Nanobody design against a polymerase nucleotidyl transferase domain

A helix-borne phenylalanine, flanked by an aspartate and a histidine, sat in the middle of the binding site. The target was a polymerase nucleotidyl transferase domain-containing protein from Armatimonadetes bacterium CG07_land_8_20_14_0_80_59_28, and the binder was a 119-residue nanobody. All structures and binding effects were computed rather than measured, and may be mistaken.

Target sequence: MTATEITTVAQRFRDALTENGISVSAIYLFGSHLNGVPHRGSDIDLCVVSKCLGDDDFEDMVIINQIGKKVAAEIEAFPVSEEESKAPLDPFIAHALSKGKRIL

Starting nanobody, numbered sequentially rather than by an antibody scheme: EVQLVESGGGVVQPGGSLRLSCAASGSIGSIYVMAWYRQAPGKQRELVALILAGGSTDSADSVKGRFTISRVNAKDTVYLQMNSLRPEDTALYYCYMGPYRDGRRVGYWGQGTLVTVSS

Here is the predicted structure of the unmutated complex.
Amino acid sequence: MTATEITTVAQRFRDALTENGISVSAIYLFGSHLNGVPHRGSDIDLCVVSKCLGDDDFEDMVIINQIGKKVAAEIEAFPVSEEESKAPLDPFIAHALSKGKRIL
Amino acid sequence: EVQLVESGGGVVQPGGSLRLSCAASGSIGSIYVMAWYRQAPGKQRELVALILAGGSTDSADSVKGRFTISRVNAKDTVYLQMNSLRPEDTALYYCYMGPYRDGRRVGYWGQGTLVTVSS
Repeated sequence: MTATEITTVAQRFRDALTENGISVSAIYLFGSHLNGVPHRGSDIDLCVVSKCLGDDDFEDMVIINQIGKKVAAEIEAFPVSEEESKAPLDPFIAHALSKGKRIL
Repeated sequence: EVQLVESGGGVVQPGGSLRLSCAASGSIGSIYVMAWYRQAPGKQRELVALILAGGSTDSADSVKGRFTISRVNAKDTVYLQMNSLRPEDTALYYCYMGPYRDGRRVGYWGQGTLVTVSS
């Protein structure tokens, strides 16, 4: 999948999230599609930054991935509050935001 | 209570290989990430490699091409294959696992396993 195709998928994902009442502040791409040679079946690993997220990380993860699967089966999304995006406490989120690329 | 148990550290010569393993004792739930960190004396802890539940990986630039991370979800176990070891890889290596607990991302750390690379 090309960088243009990934950006198009991310735009559709943002639009779907918005339609479901989840406004999007940013989307970061990380993982295999950013860093190298994706293969068939590779996930599109995304961090979704939103003011509507952060009250329950697990429920947020479930909801945004249910919405994302309707856009593309390859989407694996991780919810990030605006507060955490500015000062990540979770080492994984810190890595994803620092090494990832903001694509929206 | 859950504990992470690392093994596989030791003393090797430059160019050598080691395989680290880490397993969770007990049930820790759905693990979104497993990782290895390291800390050399007098330095800050740094990420070495991570692997997501879906199999996506990432690693520090300093170890790319030399270290490979893998996981076995059914055993709550993560591995780090370390090849072409260099003296600057000498550090205490920590296992990290990130489950969801009570609606939060919760981090668990092992106690560390020492890797020493010297001639």

Initially, binder Y32, V33, L50 and L52 surrounded that phenylalanine, target F92. In CDR3, Y100 lay against target D57, F58 and M61, while R105 formed salt bridges with target D57, E84 and D90. Each step was made on the running best and compared with it.

Step 1, Y32->Q + L50->I, was predicted to impair binding greatly. Both original residues had touched target F92, and Y32 had hydrogen-bonded to target D90. Losing the aromatic ring may have mattered, but the variant could not be placed reliably, leaving its contacts unknown.

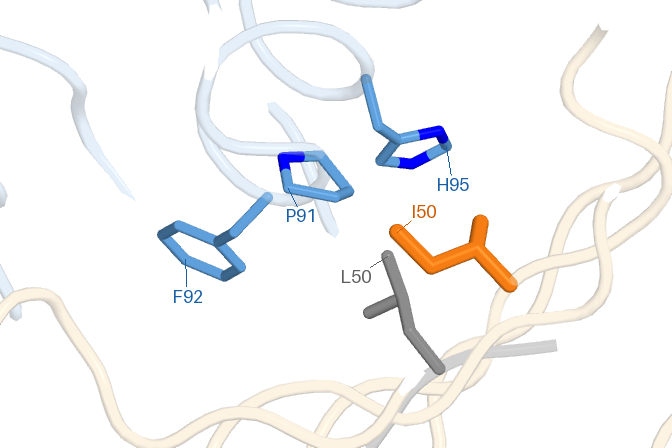
L50->I near target P91, F92 and H95, with the old side chain gray, the new one orange and target residues blue. The close-ups each come from a single predicted structure, whose polar contacts are dashed; the text follows the consensus of the predictions, so the two can differ.

In step 2, Y32->W + Y100->I, predicted binding fell sharply. No dependable pose emerged. Tryptophan lacks the hydroxyl that tyrosine offered target D90, and isoleucine may have covered target F58 and M61 less well than a ring.

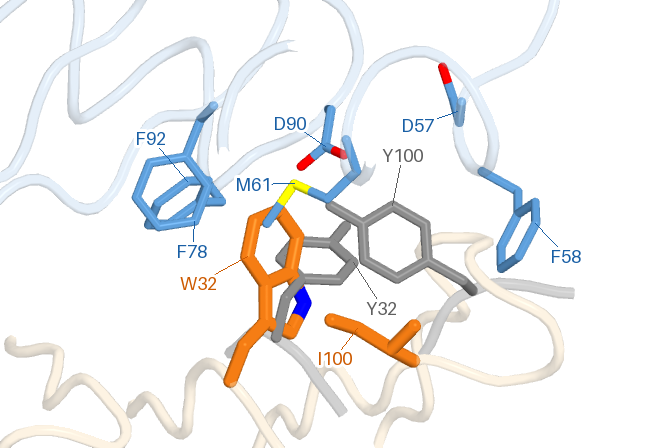
Y32->W + Y100->I among target D57, F58, M61, D90 and F92.

Step 3 tried G103->E + R104->I, and the modelled interface deteriorated severely. Binder G103 had made backbone hydrogen bonds with target D57 and F58, whereas R104 only grazed D57. A glutamate may have been repelled by this acidic stretch, though there was no trustworthy pose to check.

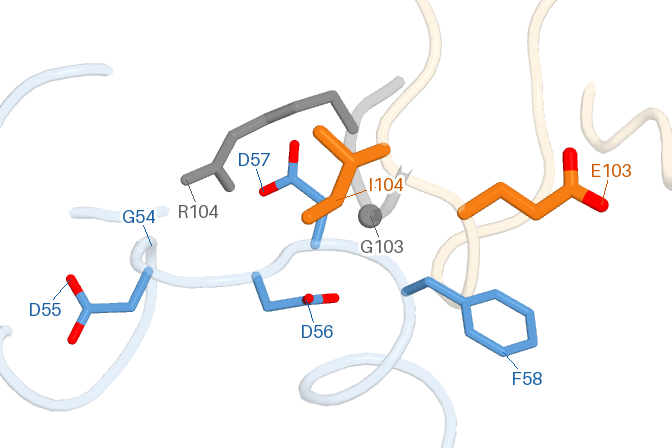
G103->E + R104->I laid onto the earlier pose beside target G54 to F58.

With Y100->K + R104->P, step 4 was predicted to bind far worse. Its placement was uncertain. Lysine removed the ring lying on target F58 and M61, and proline could have distorted the binder's CDR3 backbone.

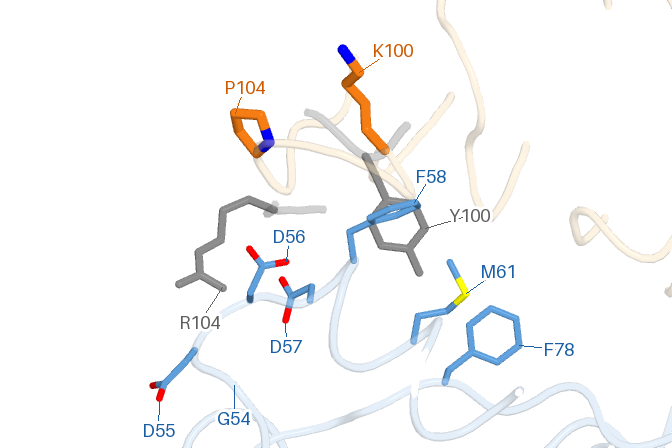
Y100->K + R104->P overlaid on the earlier pose near target D57, F58 and M61.

Step 5, S30->V + V33->A, improved the modelled interface. Binder S30 had lacked a stable contact, but valine reached target F58, and the smaller A33 still touched target F92. Added hydrophobic contact plausibly outweighed the hydrogen bonds lost elsewhere, to target H95 and F58. Both replacements were carried forward.

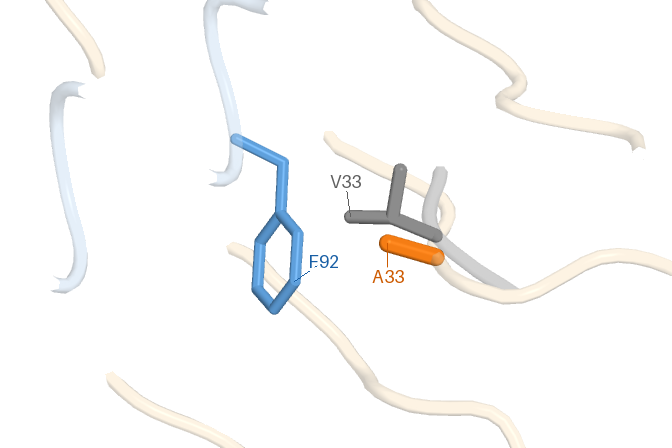
V33->A beside target F92.

Y32->W + D58->F, in step 6, greatly reduced predicted binding. Binder Y32 had engaged target D90 and F92, and binder D58 had rested against target G31. The larger residues may have crowded the site, but no reliable pose showed how.

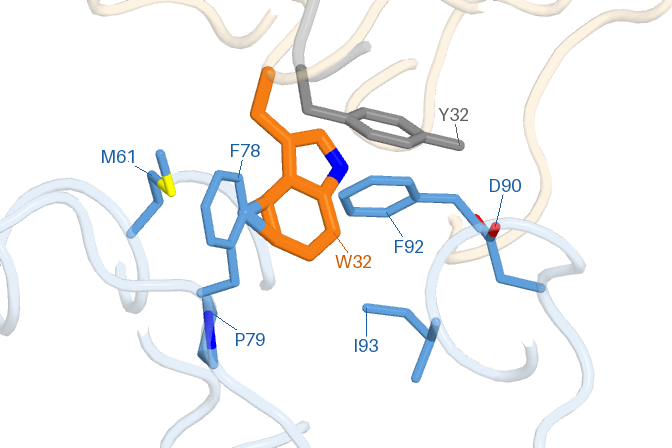
Y32->W near target F78, D90, F92 and I93.

Step 7, T57->L + G103->N, was predicted to bind worse. Binder position 57 only brushed target S32 either way. Asparagine kept the backbone bond to target D57 and added hydrogen bonds to target D56 and F58, so the contacts did not explain the decline.

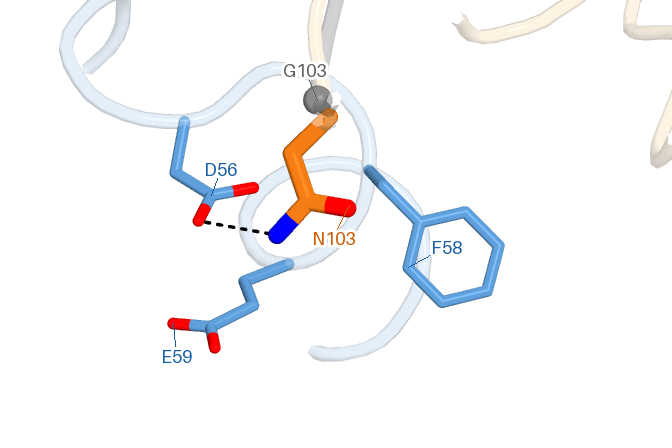
G103->N beside target D56, F58 and E59.

In step 8, L52->W + R104->K was predicted to improve binding. Tryptophan kept leucine's contacts with target F30, D45, F78 and F92, reached G31, and hydrogen-bonded to D45 in place of binder S56. An indole, with its broad face and NH donor, seemed suited to an aromatic pocket edged by an aspartate. K104 may also have helped, bonding to the backbone of target G54 as well as D55. Both joined the running best.

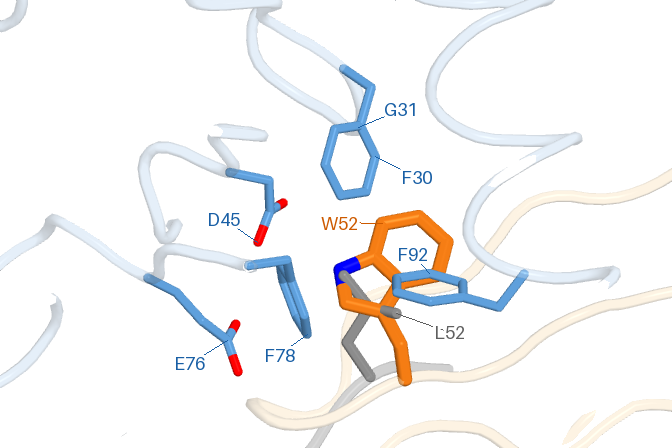
L52->W among target F30, G31, D45, F78 and F92.

Step 9 made W52->L + R105->N, and predicted binding dropped steeply. No credible pose remained. Leucine had been tolerated earlier, so the likelier cause was losing R105, whose long, charged side chain had bridged target D57 and E84.

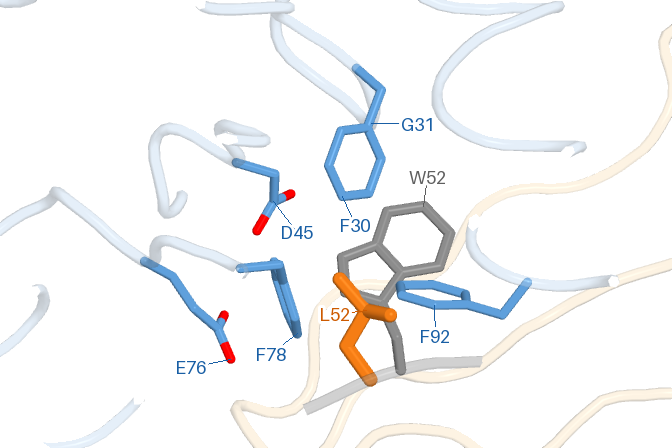
W52->L among target F30, D45, F78 and F92.

The modelled interface deteriorated badly in step 10, Y32->I + W52->V. Both original rings had touched target F92, with hydrogen bonds to target D90 and D45 respectively. Short aliphatic side chains cannot make those bonds, which may be why no clear pose formed.

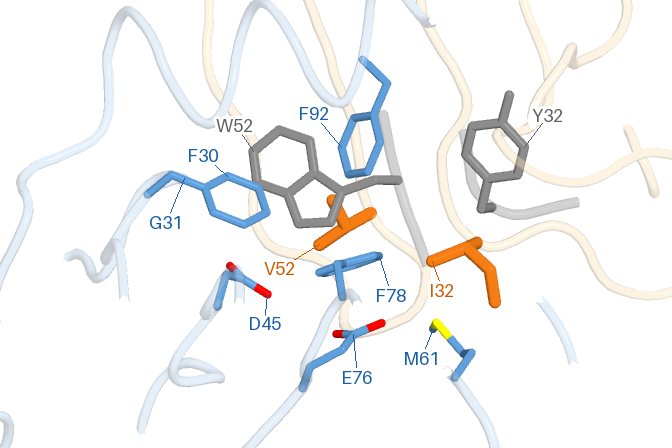
Y32->I + W52->V near target F30, D45, F78 and F92.

Step 11, Y32->S + G54->S, was predicted to bind much worse. Its pose was unresolved. Serine was probably too short to replace tyrosine against target D90 and F92, and replacing G54 may have disturbed its backbone bond to target E76.

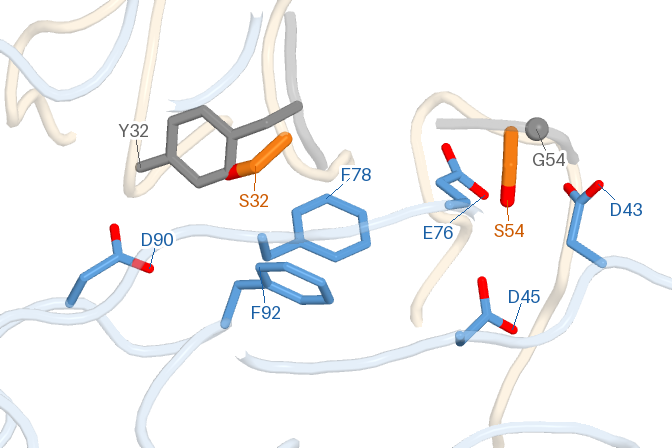
Y32->S + G54->S laid onto the earlier pose near target D45, E76, D90 and F92.

Predicted binding improved with A53->S + P99->A in step 12. Binder A53 had only skimmed target E76 and F78, whereas serine hydrogen-bonded to E76. Position 99 made no lasting contact either way, and binder K104 lost its bonds to the target backbone. The new bond was a plausible cause, although A99 could have altered the loop. Both replacements were kept.

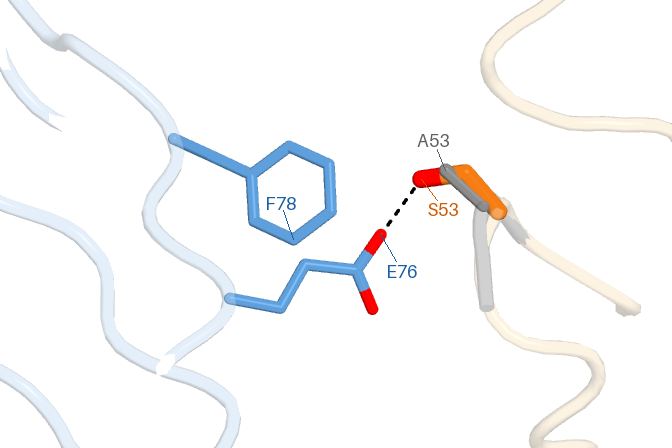
A53->S beside target E76 and F78.

Step 13, L50->R + G54->S, strongly reduced predicted binding. Arginine added a hydrogen bond to target H95, and serine one to target D45. However, binder W52 lost its bond to D45 and its contact with target G31, and binder L47 left H95. The new interactions may have displaced better ones.

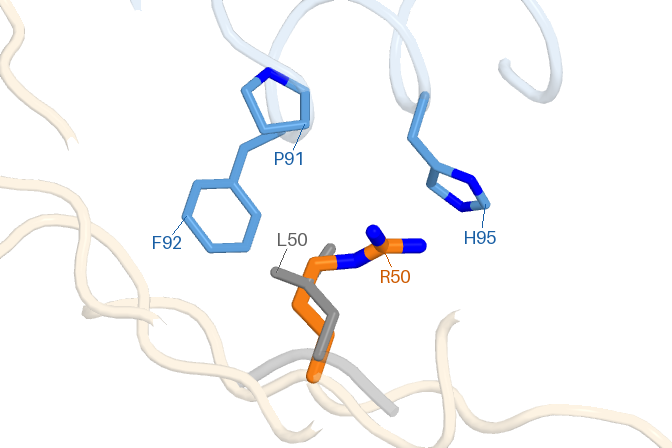
L50->R beside target P91, F92 and H95.

S56->D + Y96->A, step 14, was predicted to impair binding. The new aspartate hydrogen-bonded to target S32 but put negative charge near target D45, from which binder W52 disengaged. Alanine gave up tyrosine's bond to target D90 and its contact with P91. Either change could have been responsible.

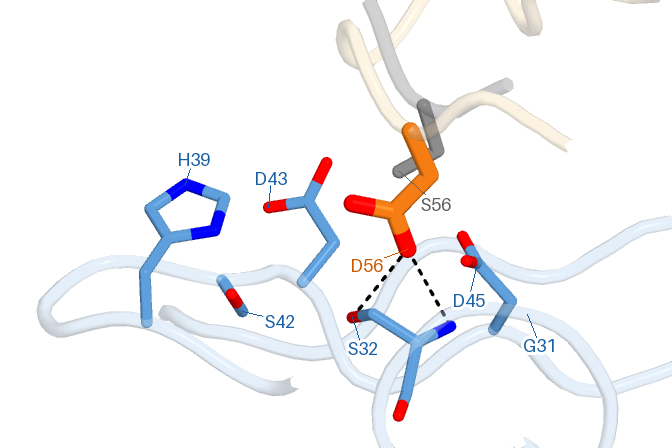
S56->D near target G31, S32, D43 and D45.

In step 15, S53->G + Y100->N, the modelled interface deteriorated. Glycine lost the hydrogen bond to target E76, while asparagine still touched target F58 but no longer D57 or M61. Both losses may have contributed.

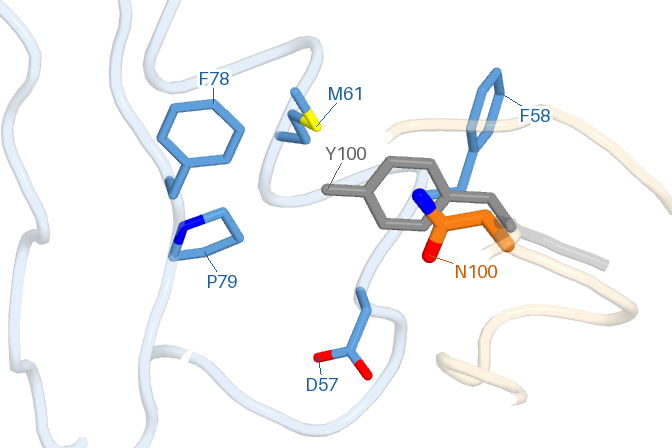
Y100->N beside target D57, F58 and M61.

Step 16, Y100->W + G103->Q, was predicted to bind far worse. Tryptophan kept tyrosine's partners, glutamine added a hydrogen bond to target D56, and binder R105 traded its salt bridge with target D57 for one with D90. These shifts did not clearly account for so large a drop.

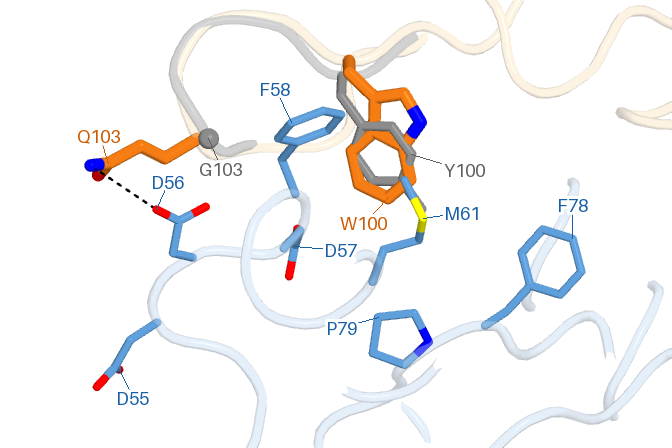
Y100->W + G103->Q near target D56, D57, F58 and M61.

W52->I + S56->H greatly reduced predicted binding in step 17. Isoleucine retained target F78 and F92 but lost F30, G31 and D45. Histidine settled against G31 and D45 without restoring the hydrogen bond, apparently a poor substitute for the indole.

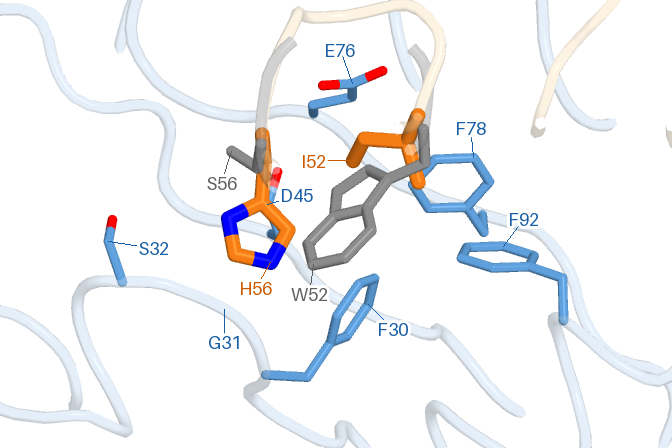
W52->I + S56->H among target F30, G31, D45, F78 and F92.

The overall best was the design from step 12, carrying S30->V + V33->A + L52->W + A53->S + P99->A + R104->K. It was predicted to bind far better than the start, with a confidently modelled interface.

Final sequence: EVQLVESGGGVVQPGGSLRLSCAASGSIGVIYAMAWYRQAPGKQRELVALIWSGGSTDSADSVKGRFTISRVNAKDTVYLQMNSLRPEDTALYYCYMGAYRDGKRVGYWGQGTLVTVSS

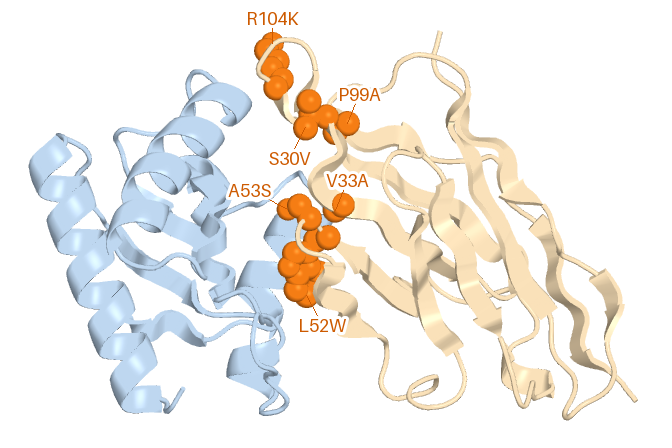
The final complex, with the target pale blue, the binder pale orange and side chains that differ from the start as orange spheres.

The predictions favored hydrophobic cover around target F92, supplied by binder Y32, A33, L50 and W52, and on target F58, supplied by V30 and Y100. They also favored donors facing the target's carboxylates: W52 to D45, S53 to E76, and Y32 and Y96 to D90. In CDR3, the preferred pattern had arginine at 105 bridging target D57 and E84, and glycine at 103 pairing with the D57 backbone.

Because replacements came in pairs, these preferences remained inferences. Every variant that replaced binder Y32, Y100, G54 or G103 fared worse, as did those that shrank W52, removed R105 or put an acid beside target D45. Extra hydrogen bonds alone did not ensure better predicted binding, particularly when existing contacts were lost.